The target was a membrane protein from Lysobacter, possibly represented here by a single domain. Its binding site spanned several strands and their adjoining glycine-rich loops.

Target sequence: MKNQIASLALLLSLGLAGPSHAAGIGDTGTVEESDGNISIEGTNIERSFVGTGGQLQIVGSNNRITVSGPLTSVTVDGAGNTVQVDSVKRVEITGAGSKVYYKSAPTKNGRPASSVTGIGSSVSKR

Starting nanobody (VHH) sequence: EVQLVESGGGLVQPGGSLRLSCAASGFTLSSNWMSWVRQAPGKGLEWIGVIFRSGFTYYNPSLKSLVTISRDNSKNTLYLQMNSLRAEDTATYYCARVDELFSPLSVSGFDIWGQGTTVTVSS

Folding the sequences together gives this model.
């Protein structure tokens, strides 16, 4: 079971042909804005947006996204993504090494409702 | 019982194309990150790419032009399309489910593996 995984796979940490070098090739993916919602699917996308109370969804890797103004939610699915937002009510992160930074949250305790799954991922006030 | 079964491997001539299948049972494939990885004889594992829950795909940059990952959610099946095959693409090909605690961009976090299917590229 566990021994089979170790013997069958090089579980060496990240001996992968890493996407980190691919991040230097340029943007890959799509960016879509509709009805105050922002959807990003890609790698190495660096963009700024103005939030108007909608949702931000990021799928992929090594994206760096900044949103001025309010969002209701931020969802991050992937690895190594960084999000800077002014205001957000809810945050969900799945995957390793992704970080969401917020200035404020329109909630009773001043913090977004957060669900973070993944090693090294976090939601932090800035 | 959670299981992944690859199929579609075999002998192919250089320049040929092949599509591998990975049938998933015991879990919903589209609710998970799924990956393909290969291992050439006597070599280490090489990550090919991942399909995210949304259907977005991301690939190893060195293989990006040669492969396409897709899925058919109604058949709970993952695919790897390979084109313009070369002798160096000879390997055992595995599909795997990625544990969401880990990076979808590496082999270190796979919690379910298939048995593998062998592709031999030879004239």
């Amino acid at each position: 079971m566990k021994n089979q995984i170790a013997s069958l796979a090089l579980l060496l940490s990240l001996g992968l042909a890493g996407p980190s070098h691919a991040a230097g090739i340029g943007d890959t993916g799509t960016v879509e804005e509709s009805d105050g919602n922002i959807s990003i699917e890609g790698t190495n996308i660096e963009r700024s947006f103005v939030g108007t109370g909608g949702q931000l969804q990021i799928v992929g890797s090594n994206n760096r996204i900044t949103v001025s103004g309010p969002l209701t939610s931020v969802t991050v699915d992937g690895a190594g993504n960084t999000v800077q937002v002014d205001s957000v009510k809810r945050v969900e992160i799945t995957g390793a090494g992704s970080k969401v930074y917020y200035k404020s949250a329109p909630t009773k305790n001043g913090r977004p409702a957060s669900s973070v799954t993944g090693i090294g991922s976090s939601v932090s006030k800035r | 019982e959670v299981q992944l079964v690859e199929s579609g491997g075999g002998l192919v001539q250089p320049g040929g194309s092949l599509r591998l299948s990975c049938a998933a049972s015991g879990f919903t494939l589209s609710s998970n990150w799924m990956s393909w990885v290969r291992q050439a004889p006597g070599k280490g594992l090489e990550w090919i790419g991942v399909i995210f829950r949304s259907g977005f795909t991301y690939y190893n940059p060195s293989l990006k032009s040669l492969v396409t990952i897709s899925r058919d959610n109604s058949k709970n099946t993952l695919y790897l399309q390979m084109n313009s095959l070369r002798a160096e693409d000879t390997a055992t090909y595995y599909c795997a489910r990625v544990d969401e605690l880990f990076s979808p961009l590496s082999v270190s976090g796979f919690d379910i593996w298939g048995q593998g299917t062998t592709v031999t590229v030879s004239s």

Residues were numbered sequentially along each chain, not by an antibody scheme. The target's strands presented acidic Glu41 and Asp77 among Thr43, Val59, Thr94 and Thr117, while its loops offered mostly small residues and Ile119. The nanobody met this surface with Trp33 of CDR1, an aromatic-rich CDR2 and part of CDR3. All structures and binding effects were computed, and should be read as plausible estimates rather than measurements. Each nanobody mutant was compared with the reference, the best design up to that point.

The CDR3 mutation p.Leu105Val gave a predicted loss of binding. Leu105 had rested against target Ser61, whereas the mutant could not be placed reliably on the target. The shorter, β-branched valine may have lacked the necessary reach.

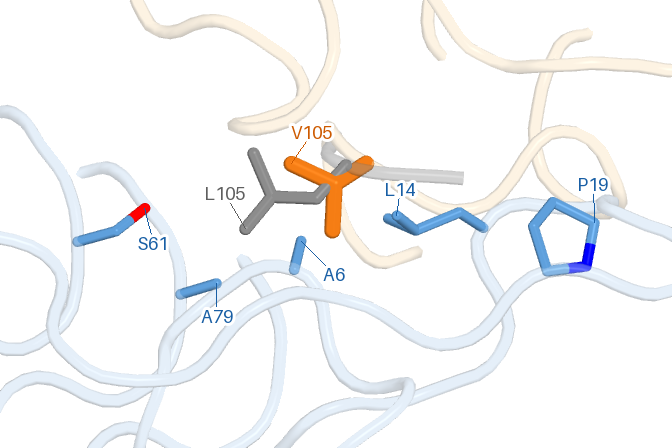
Close-up of p.Leu105Val, with the old side chain in gray, the new one in orange and target residues, including Ser61 and Ala79, in blue. In every panel, a dashed line is a polar contact in that particular model; the description keeps to bonds found in a majority of the models.

With p.Phe52Leu in CDR2, predicted binding was reduced. The phenyl ring had covered target Val59 and Gly60, and no dependable complex emerged with leucine. Glycine leaves the backbone exposed, and a flat ring probably fitted that surface better than a branched chain.

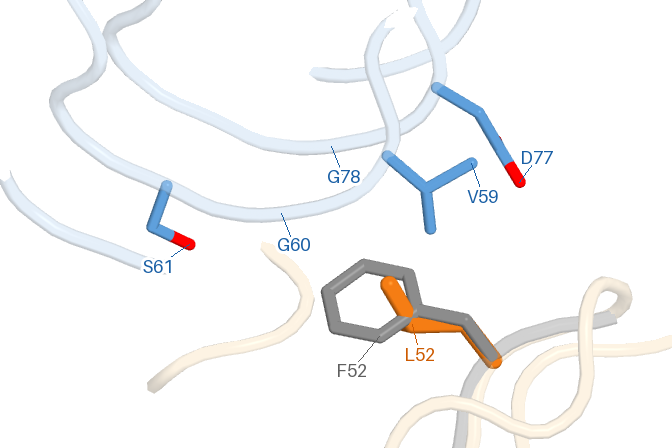
The p.Phe52Leu mutant laid onto the reference pose, near target Val59 and Gly60.

The p.Leu105Trp mutant scored below the reference. In place of leucine's contact with target Ser61, it yielded no well-defined binding mode. Since valine had also lost, both a smaller and a larger side chain appeared to fit this CDR3 position poorly in the starting design.

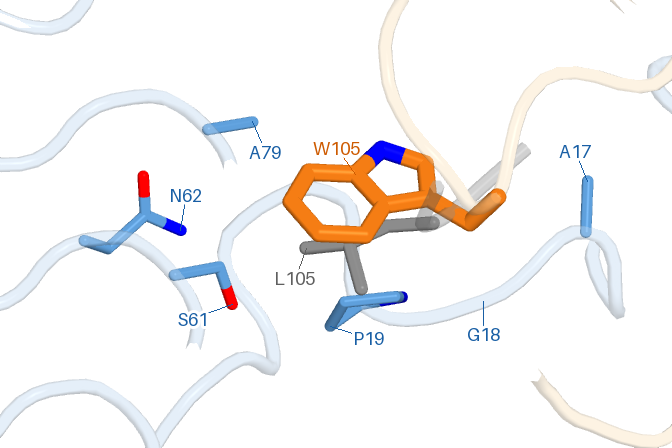
The site of p.Leu105Trp, with target Ser61, Asn62 and Ala79.

Predicted affinity was lower for p.Phe56Gly. This CDR2 ring had lain across target Glu41, Gly42 and Gly60, and without it the nanobody's placement was uncertain. Glycine removes the packing surface and loosens the backbone, either of which could have contributed.

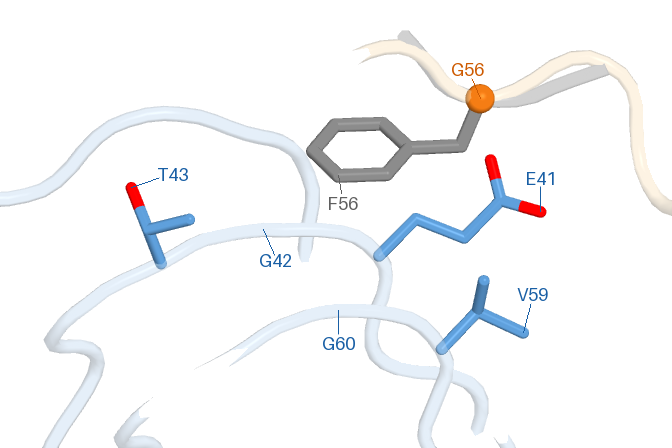
The p.Phe56Gly mutant laid onto the reference pose, beside target Glu41, Gly42 and Gly60.

In CDR3, p.Leu101Arg produced a predicted gain and became the reference. Leucine and arginine both formed a main-chain hydrogen bond with the backbone of target Ile119, although the nanobody shifted on the target. Arginine may have been better suited to partial solvent exposure, but the unchanged contact did not explain the gain.

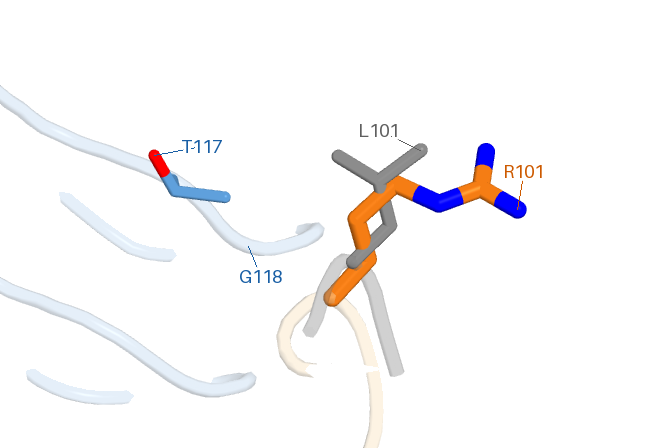
The site of p.Leu101Arg, with target Thr117 and Gly118.

The p.Tyr58Lys mutation was predicted to impair binding severely. Tyr58 in CDR2 had leaned on target Thr43, and the lysine mutant had no trustworthy bound arrangement. A flexible, charged chain was presumably a poor substitute for a ring against threonine.

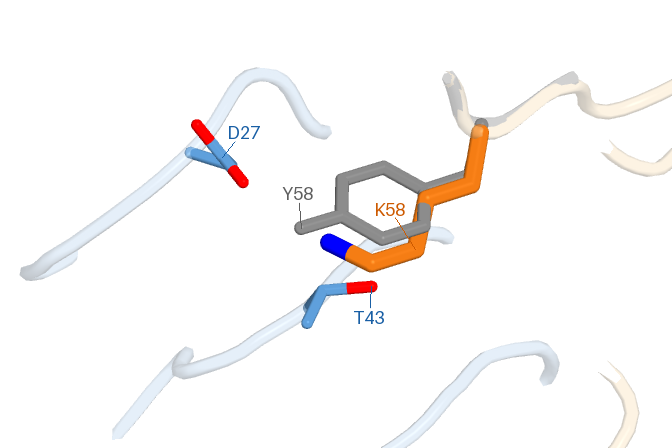
The p.Tyr58Lys mutant laid onto the reference pose, with target Asp27 and Thr43.

Tested again, now alongside Arg101, p.Phe52Leu scored far below the reference. The packing against target Val59 and Gly60 once more gave way to an uncertain complex. The preference for phenylalanine over leucine thus held in both backgrounds.

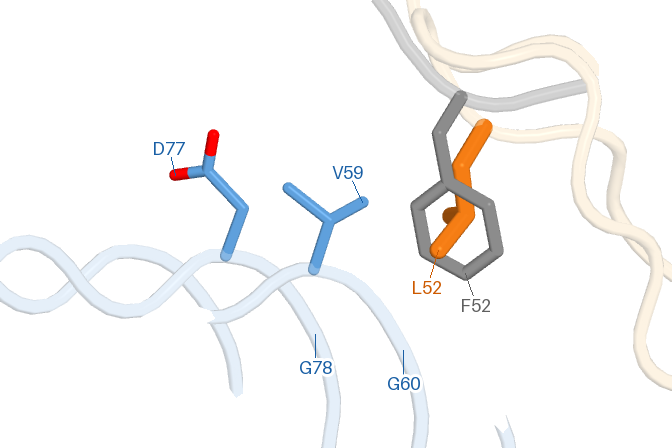
The site of p.Phe52Leu, with target Val59, Gly60, Asp77 and Gly78.

A large predicted loss followed p.Phe56Asn. In the current reference, Phe56 contacted target Glu41, Gly42 and Val59, but with asparagine the interface could not be modelled reliably. A small polar amide probably could not replace the ring's broad nonpolar face.

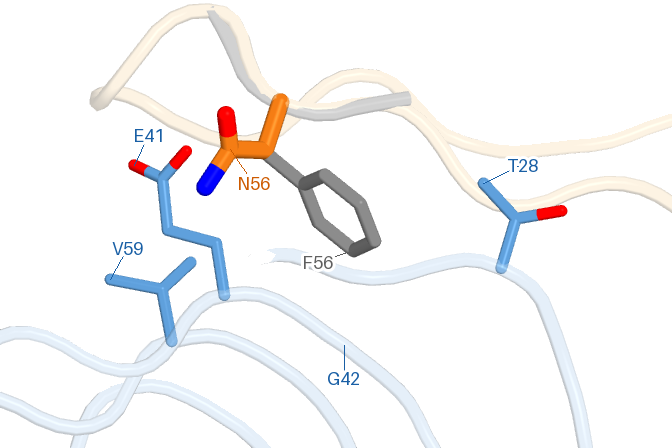
The p.Phe56Asn mutant laid onto the reference pose, near target Glu41, Gly42 and Val59.

For p.Phe56Ile, predicted affinity was much lower. Isoleucine gave no credible counterpart to the ring's contacts with target Glu41, Gly42 and Val59, as the whole pose was in doubt. Taken with the glycine and asparagine mutants, this suggested that the position needed aromatic size or shape, and that hydrophobicity alone was insufficient.

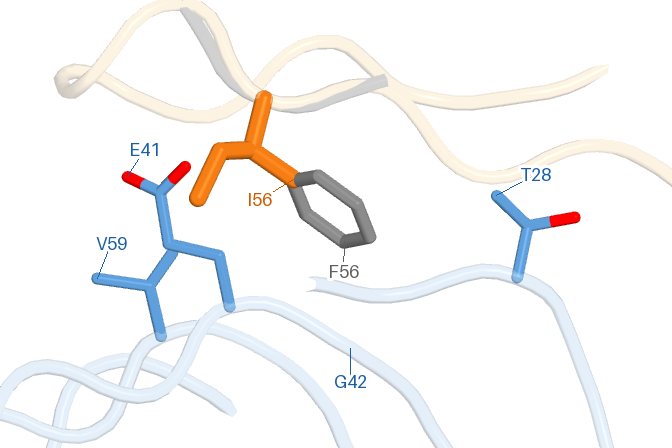
The p.Phe56Ile mutant laid onto the reference pose, near target Glu41, Gly42 and Val59.

Predicted binding was sharply reduced by p.Ser103Ile. Ser103 in CDR3 had only grazed target Ala79 and Ala96, yet the mutant lacked a reliable placement. Isoleucine may have crowded these target loops or altered the CDR3 conformation, but such marginal contacts left the cause open.

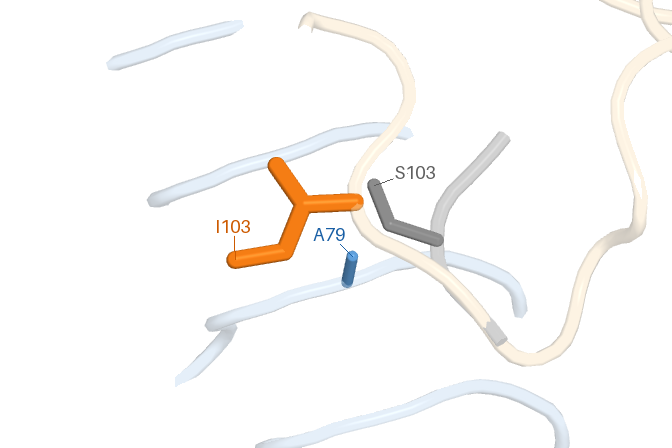
The site of p.Ser103Ile, with target Ala79.

The p.Val107Ile mutant scored above the reference and replaced it, retaining Arg101. Neither valine nor isoleucine at this CDR3 position touched the target consistently, but elsewhere nanobody Ser54 gained packing against target Val59. The benefit was therefore probably indirect, perhaps through the extra methylene supporting the binding loops.

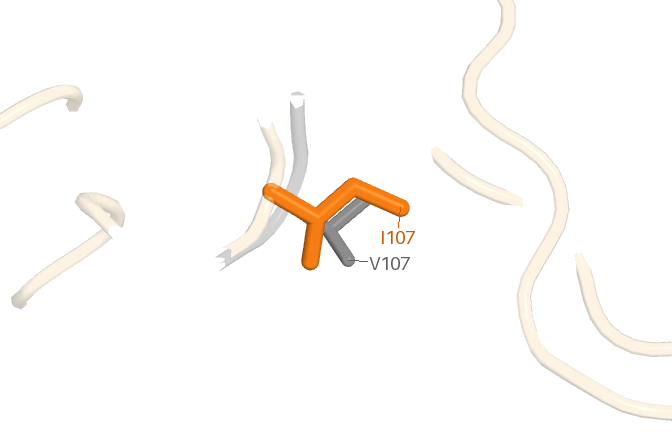
The site of p.Val107Ile, with the previous binder laid onto the new pose and no target residue close enough to draw.

In CDR2, p.Arg53Ala caused a large predicted loss. Arg53 had formed a salt bridge with target Asp77 and had both hydrogen-bonded to and lain against target Thr94. Alanine can supply neither the charge nor the reach, which likely explained why no convincing complex was obtained.

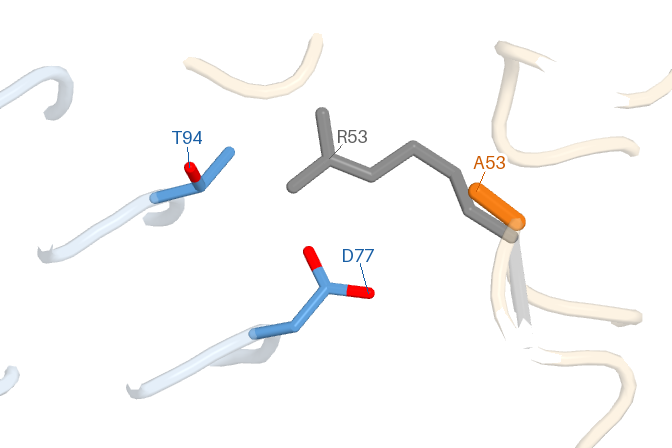
The p.Arg53Ala mutant laid onto the reference pose, with target Asp77 and Thr94.

Predicted binding was improved by p.Glu100Pro, which was carried forward with Arg101 and Ile107. Glu100 in CDR3 had contacted target Thr94 and Thr117 and shared a backbone hydrogen bond with target Gly95. Proline gave up only the Thr94 contact, while nanobody Phe102 gained a backbone hydrogen bond with target Ala96. Proline may have held the loop in a shape suited to backbone pairing, and removing a negative charge at an acidic site may also have helped.

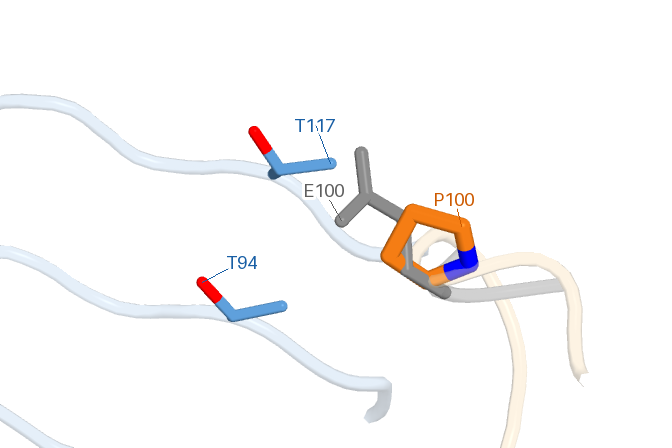
The site of p.Glu100Pro, with target Thr94 and Thr117.

With p.Tyr58Phe, predicted binding was essentially unchanged, and the reference kept tyrosine. Both rings sat against target Thr43. Set beside the loss with lysine, this implied that the ring mattered and the hydroxyl was dispensable.

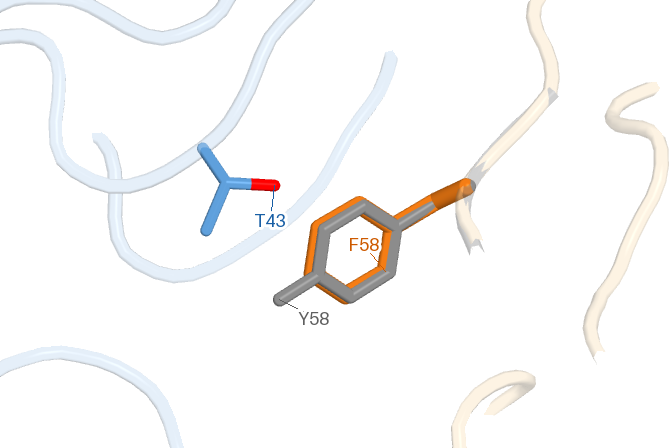
The site of p.Tyr58Phe beside target Thr43, with the previous binder laid onto the new pose.

The CDR1 mutation p.Trp33Tyr was predicted to impair binding strongly. Trp33 had hydrogen-bonded to target Asp77 and spread over that residue, Gly78, Thr94 and Gly95, whereas the tyrosine mutant could not be positioned with confidence. Although aromatic, tyrosine probably could not reproduce the indole's combination of area and hydrogen-bond geometry.

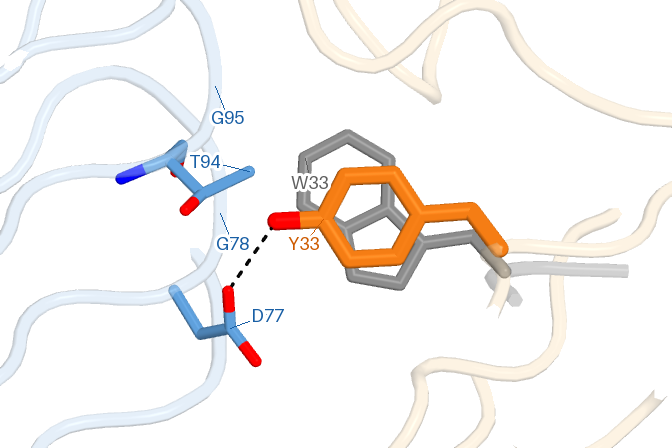
The site of p.Trp33Tyr, with target Asp77, Gly78, Thr94 and Gly95.

The best design overall was p.Glu100Pro/p.Leu101Arg/p.Val107Ile. It scored far above the starting nanobody, and its interface was predicted with moderate confidence.

Final sequence: EVQLVESGGGLVQPGGSLRLSCAASGFTLSSNWMSWVRQAPGKGLEWIGVIFRSGFTYYNPSLKSLVTISRDNSKNTLYLQMNSLRAEDTATYYCARVDPRFSPLSISGFDIWGQGTTVTVSS

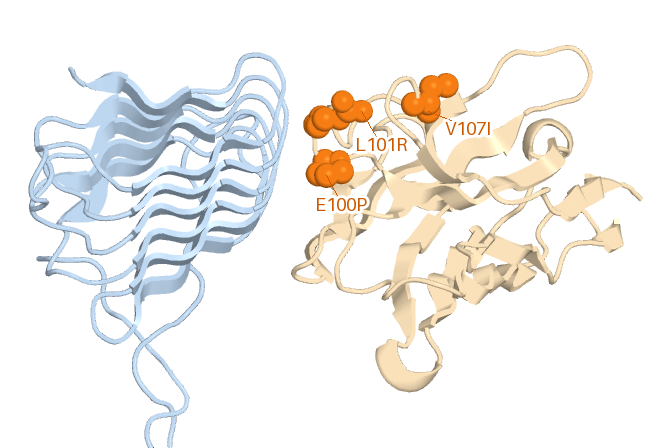
The whole final complex, with the target in pale blue, the nanobody in pale orange and the side chains that differ from the start as orange spheres.

Against this target, the predictions favored a binder that laid aromatic rings over the glycine-rich surface and gave the acidic residues polar partners. On the nanobody, this meant tryptophan at 33, phenylalanine at 52 and 56, and either tyrosine or phenylalanine at 58. Arg53 paired with target Asp77, and Ser54, which was not varied, hydrogen-bonded to target Glu41.

In CDR3, the predictions favored backbone pairing of Pro100, Arg101 and Phe102 with target Gly95, Ile119 and Ala96, respectively, together with a small serine at 103 and isoleucine at 107. Leucine was preferred at 105 in the starting design, although it was not among the final contacts. The changes to avoid, by these predictions, were replacing the CDR2 rings with nonaromatic residues, shrinking Trp33, removing the Arg53 side chain and adding branched bulk at 103.